Student: What surface does this 67-residue minibinder cover on its target, a DNA-binding protein from Thermoprotei whose sequence here may be only one domain?
Target sequence: MQLRAAVTRRCGSTLFCLAKGSRGAGGVSIFIKFARKYFEEAVRDLQRAKRALGFEDYPQAAFYAQQCVEKAVEAMVEVKKRVVHNHGPELIAVFSEVFDDEWREEYGVVVQALEYLQEYYTRARYPSLFRGEVYGPSEVVTEDIARRGVELAEKALGVVEDFLRRSGVI
Starting binder: MISNEEVERIYNSTSSKDLKLFLSLYAKFKKKYESLMAAGMDNEESRNYKRYYQTAERLIYKMLRRQ

Predicted starting complex, target first:
């Protein structure tokens, strides 16, 4: 039953959205509800990334670190009622634009995390071509890459959590 | 639009981590846009990368004004 549509982002999938800007009774906007769920899933993805690190599954650690940061940033952008249609570069651009007038130094860390992890959305899961050679995920994602990715994801998640708390979202 | 030479000059002269980051992103997004256009791909993807480097450019200028 989806007669009360929610605003949702297209991030490689299709979700149905009938209305934007609607507010339910009780005053909590749909944007805030989505922001909370994105943040909750970001926290779970960081836990998955750390577990994968513990098993020396470096591709999975990098992939979940990437997912953590994307969902954490989606939560911040959702608070600002902005729609992001594509992941990766668009999310970087939208985040930077939306927070331009209230920029904080720690948001640079968030952009660094997004940029560092961007390629592992694909390369941590699929064979990839680089300078004419084909590589598998285990050849691309080294221990150092995975540990740095998880470290950046943890720092970015902390910045996002602080923002959400200062904004009263969580 | 910031030339490649100006990007390099500012990058090498600044101590700001954020300015360096956005100069790097600007160059990356602009290069991707130019590559798509050179391949004849004037489409939604190329227009997106144009928006992305224009966004980075605005932030670069804002940071330069704050110095």
């Amino acid at each position: 039953m989806q007669l009360r549509a929610a605003v949702t982002r297209r991030c490689g999938s299709t979700l149905f959205c009938l209305a934007k800007g609607s507010r339910g009774a009780g005053g909590v906007s749909i944007f805030i509800k989505f922001a909370r769920k994105y943040f909750e899933e970001a926290v779970r993805d960081l836990q998955r990334a750390k577990r994968a690190l513990g098993f020396e599954d470096y591709p999975q650690a990098a992939f979940y670190a990437q997912q953590c940061v994307e969902k954490a940033v989606e939560a911040m952008v959702e608070v600002k009622k902005r729609v992001v249609h594509n992941h990766g570069p668009e999310l970087i651009a939208v985040f930077s634009e939306v927070f331009d007038d209230e920029w904080r130094e720690e948001y640079g860390v968030v952009v660094q995390a997004l940029e560092y992890l961007q390629e592992y959305y694909t390369r941590a899961r699929y064979p990839s071509l680089f300078r004419g050679e084909v590589y598998g995920p285990s050849e691309v994602v080294t221990e150092d890459i995975a540990r740095r990715g998880v470290e950046l994801a943890e720092k970015a998640l902390g910045v996002v959590e602080d923002f959400l708390r200062r904004s009263g979202v969580i | 639009m910031i030339s490649n030479e100006e990007v390099e000059r500012i990058y090498n002269s600044t101590s700001s981590k954020d300015l360096k980051l956005f100069l790097s992103l600007y160059a990356k997004f602009k290069k991707k846009y130019e590559s798509l256009m050179a391949a004849g791909m004037d489409n939604e993807e190329s227009r997106n990368y144009k928006r992305y480097y224009q966004t980075a450019e605005r932030l670069i200028y804002k940071m330069l004004r704050r110095q």

Tutor: Two helical stretches of the target, roughly P89 to E97 and E105 to Q118, plus the loop between them, which carries D100, D101 and W103. It is a greasy surface (P89, A93, V111, W103) ringed with acids (E90, E97, D100, D101, E115). The binder lays two helices on it. In helix 2, L21 packs on target V111, F22 on S96 and W103, L25 on E115 and F29 on P89, while K28 forms a salt bridge with E115. In helix 3, Y49 and Y52 cover P89, T55 and L59 sit further along, and R58 and K62 pair with target acids.

Student: How are mutations judged?

Tutor: A structure prediction model scores the interface of each candidate, and comparing those scores gives the effect, so poses and outcomes alike are computed, not measured. Each candidate is compared with the incumbent, the best design so far, and replaces it only if it scores better.

Student: The first candidate carries L21P in helix 2 and Y52R in helix 3. What happens?

Tutor: L21P with Y52R is computed to be strongly unfavorable, so the starting design remains the incumbent. Before the change, L21 packs on target V111, and Y52 packs on P89, E90 and A93 and hydrogen-bonds to E90. The new pose is too uncertain to read contacts from. Proline tends to break helices, which may contribute, but the pair can't be split.

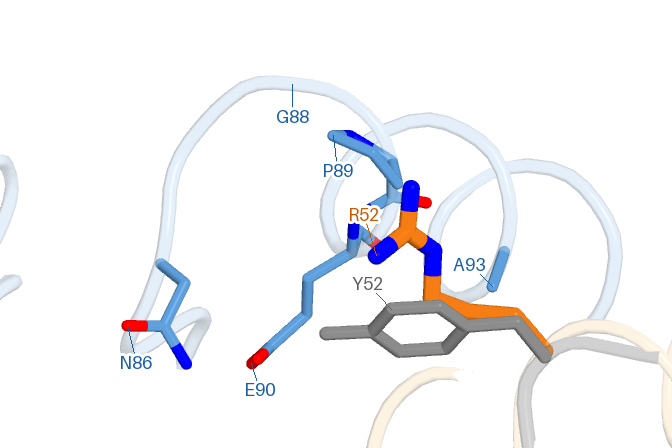
Y52R, with the old side chain in gray, the new one in orange and target residues including P89, E90 and A93 in blue, laid onto the earlier design's pose. Only one of the repeated predictions is pictured each time, with dashes for its possible hydrogen bonds; only those that persist from model to model count as bonds in the text.

Student: Now Y52E alone, an acid in place of the tyrosine?

Tutor: Y52E is computed to be unfavorable, and the incumbent stays. The tyrosine's packing on target P89, E90 and A93 and its hydrogen bond to E90 can no longer be counted on, as the model settles on no clear placement. A likely reason is that glutamate gives up the aromatic ring and brings a negative charge close to the target's own E90.

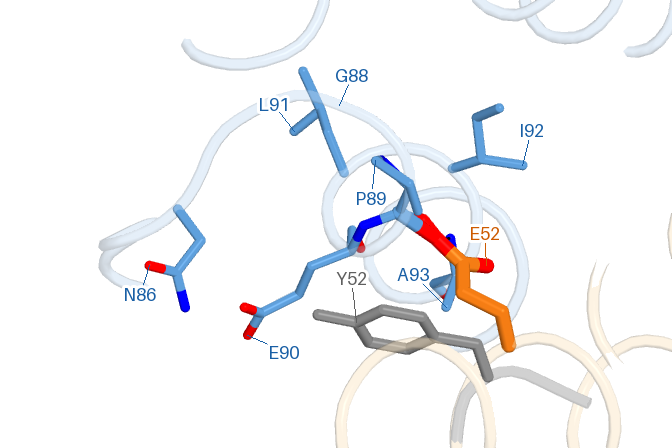
Y52E beside target residues P89, E90 and A93.

Student: At the start of helix 2, what about D18S?

Tutor: D18S is computed to be roughly neutral, so the incumbent is kept. D18 hydrogen-bonds to target W103. S18 bonds to target E105 instead, through both its side chain and its backbone, and binder R51 gains a salt bridge with target E90. One polar contact seems to be traded for others, with no clear net gain.

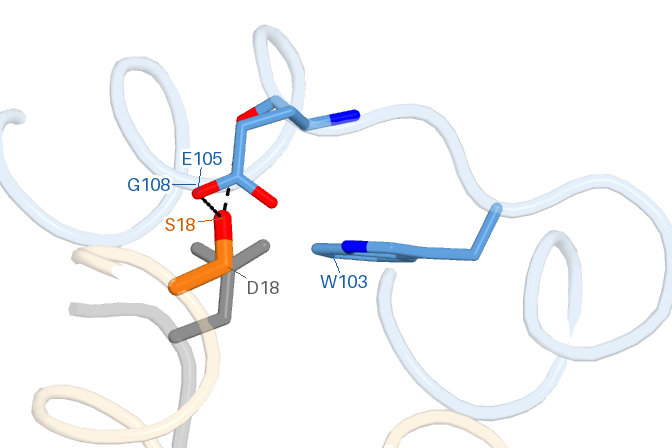
D18S near target residues W103, E105 and G108.

Student: Back at position 21, L21W?

Tutor: On its own, L21W is computed to be strongly unfavorable; the incumbent is unchanged. The leucine packs on target V111, and with tryptophan the model offers no dependable contacts there. The much larger side chain may simply not fit.

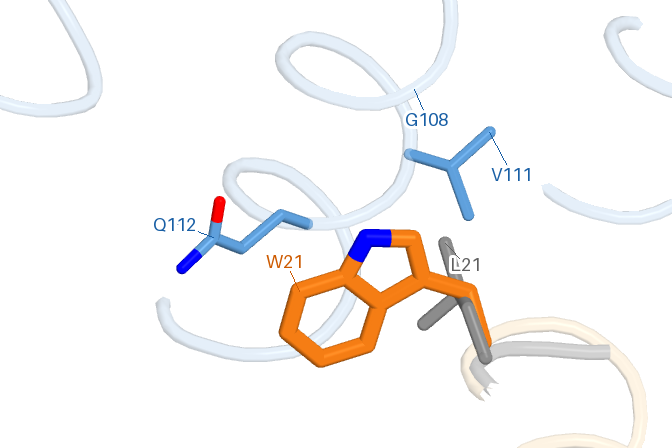
L21W against target residues G108, V111 and Q112.

Student: And L21Y, a different aromatic?

Tutor: Also strongly unfavorable, L21Y is computed to do no better than the incumbent's leucine, which stays. Again the packing on target V111 gives way to an unsettled pose. Bulk is a plausible culprit here too, and tyrosine adds a polar hydroxyl.

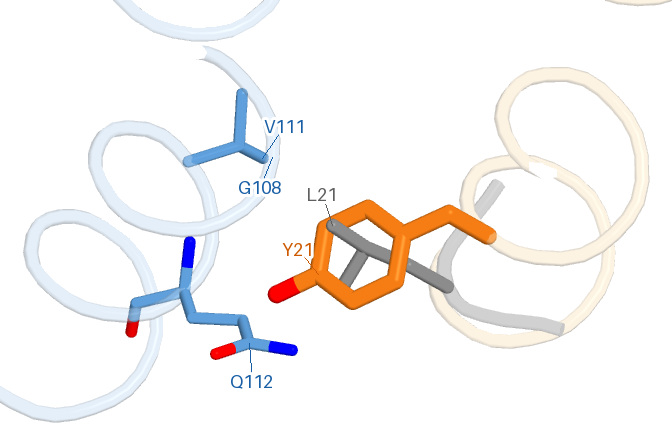
L21Y against target residues G108, V111 and Q112.

Student: Next, R51H together with Y52L in helix 3?

Tutor: The pair R51H and Y52L is computed to be unfavorable, and the incumbent holds. R51 makes only marginal contact with target E90, whereas Y52 packs on P89, E90 and A93 and hydrogen-bonds to E90. Neither replacement has a trustworthy pose. Leucine is greasy but has no ring or hydroxyl, which may matter, though R51H could share the blame.

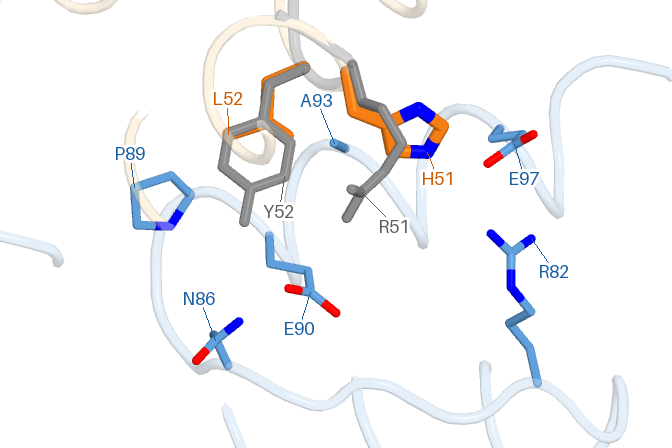
Y52L and R51H, laid onto the earlier design's pose, with target residues including P89, E90 and A93.

Student: What if two aromatics become lysines, F22K and Y49K?

Tutor: F22K with Y49K is computed to be strongly unfavorable, leaving the incumbent in place. F22 packs on target S96 and W103, and Y49 on P89; the lysines show no reliable contacts. Charged, flexible side chains are probably poor substitutes for rings on a greasy patch, but the two effects aren't separated.

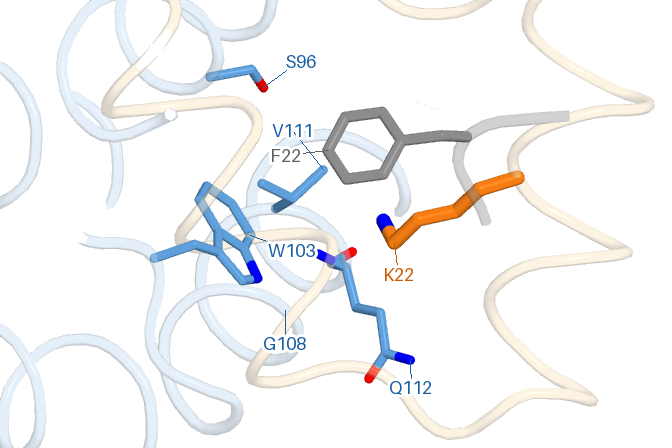
F22K, laid onto the earlier design's pose, near target residues S96, W103 and V111.

Student: Then R51S and L59V, both in helix 3?

Tutor: Together, R51S and L59V are computed to be unfavorable, so the incumbent remains. L59 packs on target S96 and D100, while R51 only grazes E90. The new contacts can't be read with confidence. Both side chains get smaller, which may cost some contact, but which one matters more is unknown.

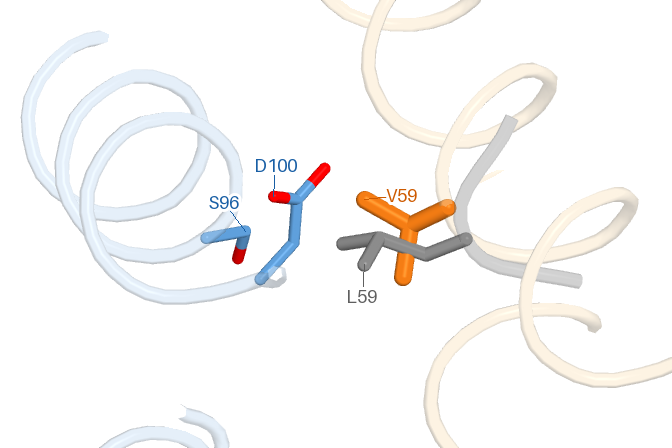
L59V beside target residues S96 and D100.

Student: L59M, a longer and more flexible side chain at the same site?

Tutor: L59M is computed to be favorable and becomes the new incumbent. M59 keeps the leucine's packing on target S96 and D100 and adds W103. Elsewhere, binder M63 now packs on W103 too, and R51 forms a salt bridge with E90. Methionine's longer greasy chain probably helps it reach the tryptophan.

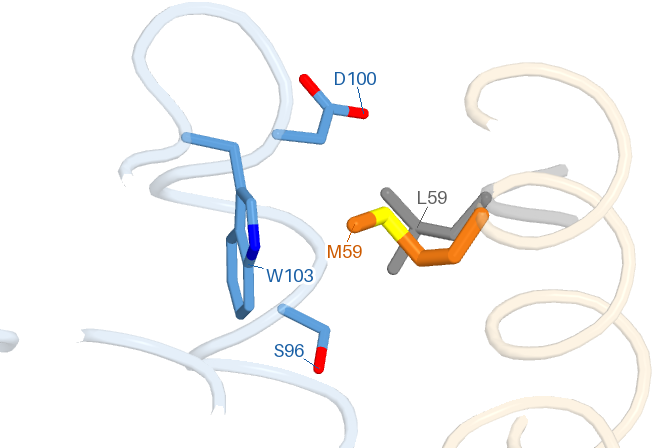
L59M with target residues S96, D100 and W103.

Student: On that background, L25F with M63E?

Tutor: L25F plus M63E is computed to be strongly unfavorable, and the L59M design stays the incumbent. L25 packs on target E115 and M63 on W103, and neither contact survives in a pose worth trusting. An acid in place of a greasy methionine beside W103 seems a poor exchange, and phenylalanine may be too large, but the pair hides their shares.

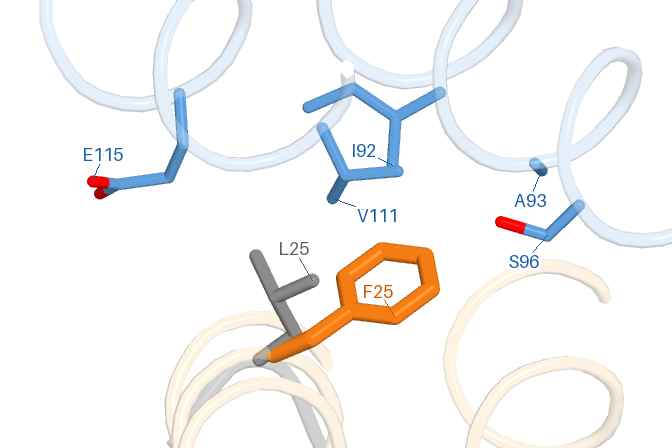
L25F, laid onto the earlier design's pose, near target residues I92, V111 and E115.

Student: Trimming instead: L25A and K28A?

Tutor: L25A with K28A is computed to be strongly unfavorable; the incumbent is retained. Both original residues meet target E115, L25 by packing and K28 through a salt bridge. Alanine is small and uncharged, so it can't replace that charge pairing and offers less to pack with. The candidate doesn't show which loss weighs more.

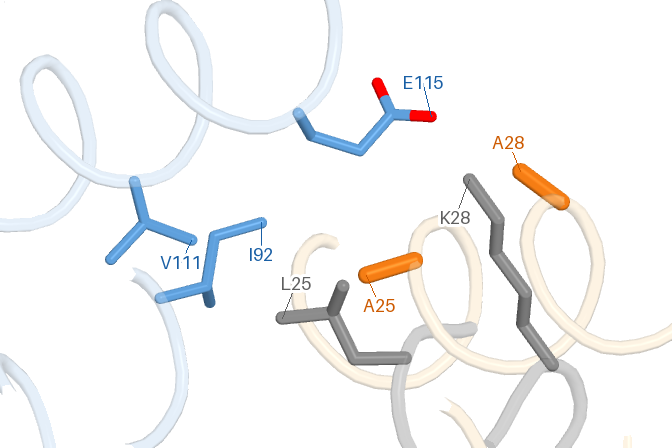
L25A and K28A near target residues I92, V111 and E115.

Student: L21H, combined with N48H?

Tutor: L21H and N48H are computed to be strongly unfavorable as a pair, so the incumbent doesn't change. In this incumbent L21 packs on target G108, V111 and Q112, while N48 has only a fleeting contact with N86. Histidine is more polar than leucine, a likely handicap against V111, though N48H can't be excluded.

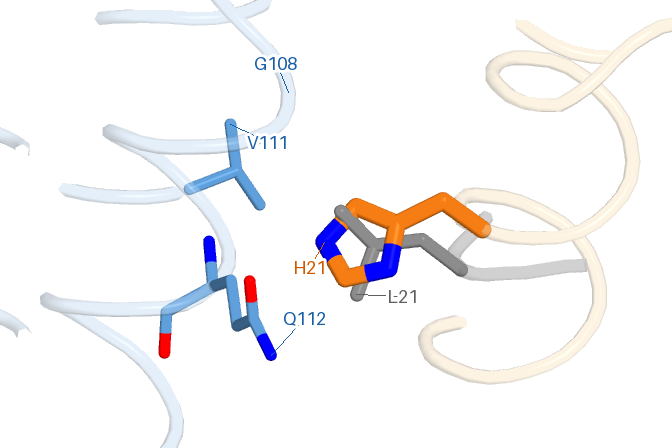
L21H against target residues G108, V111 and Q112.

Student: And Y49S with T55W, one residue shrinking and the other growing?

Tutor: Y49S and T55W together are computed to be strongly unfavorable, and the incumbent stands. Y49 packs on target P89, T55 on A93 and E97. The modelled pose becomes too vague to interpret. Serine loses the ring over P89, and tryptophan may be too big beside A93; either or both could be responsible.

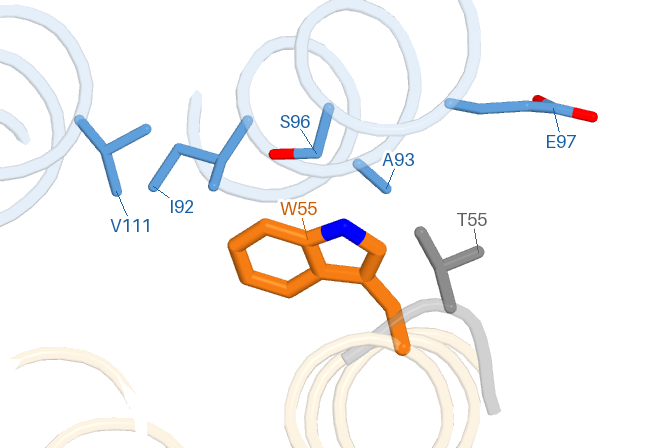
T55W near target residues A93, S96 and E97.

Student: L21A with L25Q in helix 2?

Tutor: For L21A and L25Q, the computed effect is strongly unfavorable, so the incumbent carries on. L21 packs on target G108, V111 and Q112, and L25 on E115. Alanine is smaller and glutamine more polar, so greasy contact is probably lost, in proportions the pair can't reveal.

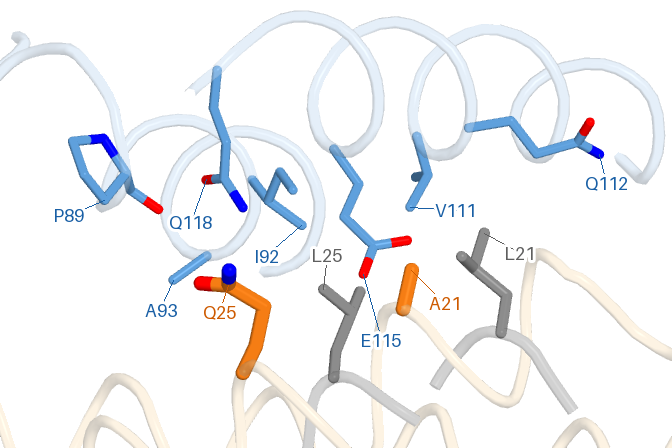
L21A and L25Q near target residues V111, Q112 and E115.

Student: D18N with R51Y, one in each helix?

Tutor: D18N and R51Y together are computed to be strongly favorable, and this candidate becomes the incumbent. N18 keeps the hydrogen bond to target W103 and adds bonds to E105, including its backbone. Y51 gives up the arginine's salt bridge with E90, but packs on A93 and E97 and hydrogen-bonds to E97. Asparagine removes a negative charge near acidic E105, and tyrosine adds a ring, so both may help; their shares are unknown.

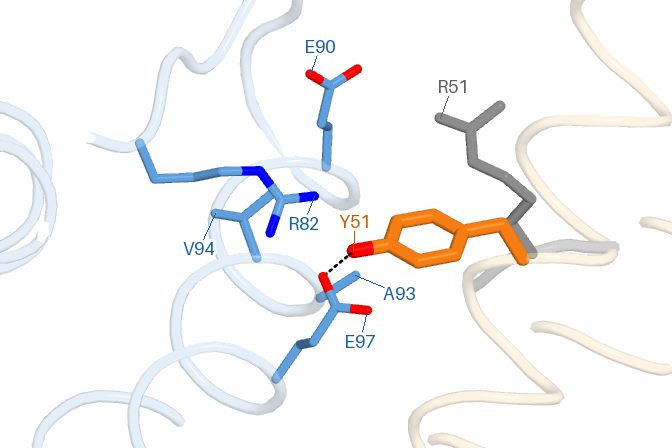
R51Y with target residues E90, A93 and E97.

Student: Now E34D and T55V?

Tutor: E34D plus T55V is computed to be favorable and is the new incumbent. Residue 34 has no steady contact with the target before or after. V55 keeps the threonine's packing on target A93 and E97 and adds S96. A greasier side chain of similar size probably suits this spot, so T55V is the likelier source, though it isn't isolated.

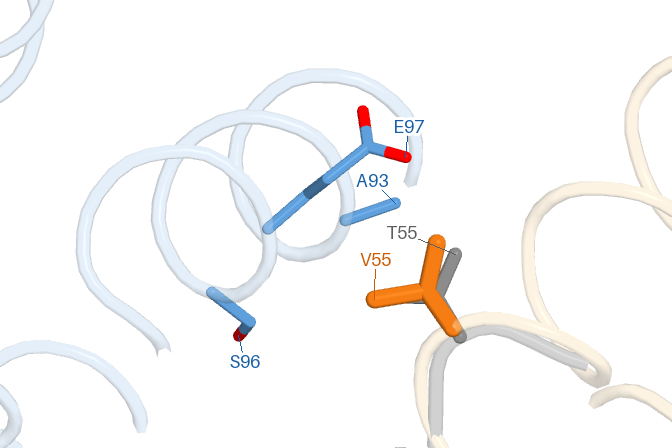
T55V with target residues A93, S96 and E97.

Student: L21S with Y51M?

Tutor: L21S and Y51M are computed to be strongly unfavorable, and the incumbent is kept. L21 packs on target G108 and V111; Y51 packs on A93 and E97 and hydrogen-bonds to R82 and E97. Serine is small and polar, and methionine can't replace tyrosine's hydroxyl, so both changes plausibly hurt.

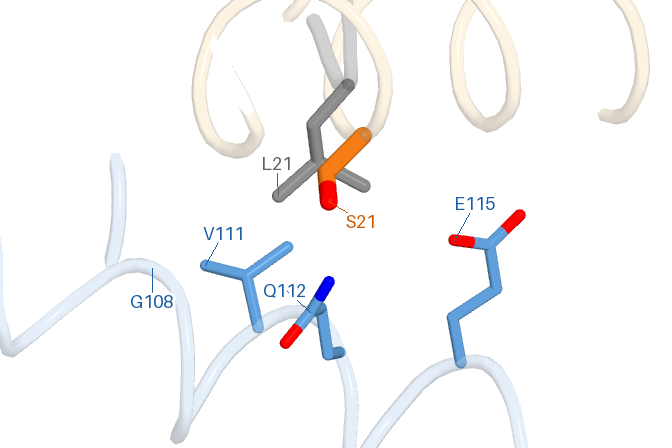
L21S against target residues G108, V111 and Q112.

Student: So which design is the overall best?

Tutor: The one carrying D18N, E34D, R51Y, T55V and L59M, computed to be strongly favorable against the start, with a confident predicted interface.
Final binder: MISNEEVERIYNSTSSKNLKLFLSLYAKFKKKYDSLMAAGMDNEESRNYKYYYQVAERMIYKMLRRQ

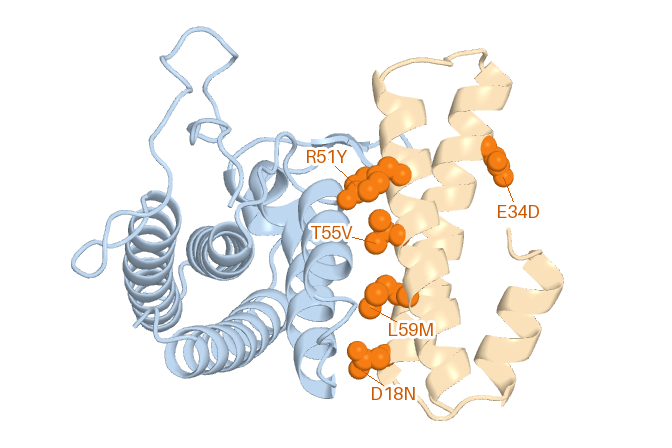
The whole final complex, with the target in pale blue, the binder in pale orange and the changed side chains as orange spheres.

Student: What does this target want from a binder?

Tutor: The predictions favor a greasy core with polar and basic partners around it. Position 21 is the most demanding: leucine packs on target V111, and proline, tryptophan, tyrosine, histidine, alanine and serine all score worse, the two larger aromatics even on their own. At 52, keep tyrosine over P89 and A93; glutamate alone is unfavorable, and arginine and leucine fare badly in pairs. Position 59 favors methionine, which reaches W103.

Other lessons are less certain because mutations came together. Valine at 55, tyrosine at 51 and asparagine at 18 appear in the favorable pairs. F22, L25, K28, Y49 and M63 look worth keeping, as every pair that alters them scores worse. F29, R58 and K62 are never varied, but their contacts make sense: a ring on P89, and basic side chains facing E97, D100 and D101. What the predictions advise against is swapping the greasy contacts for charged or very small residues, forcing bulk in at 21, or placing an acid near E90.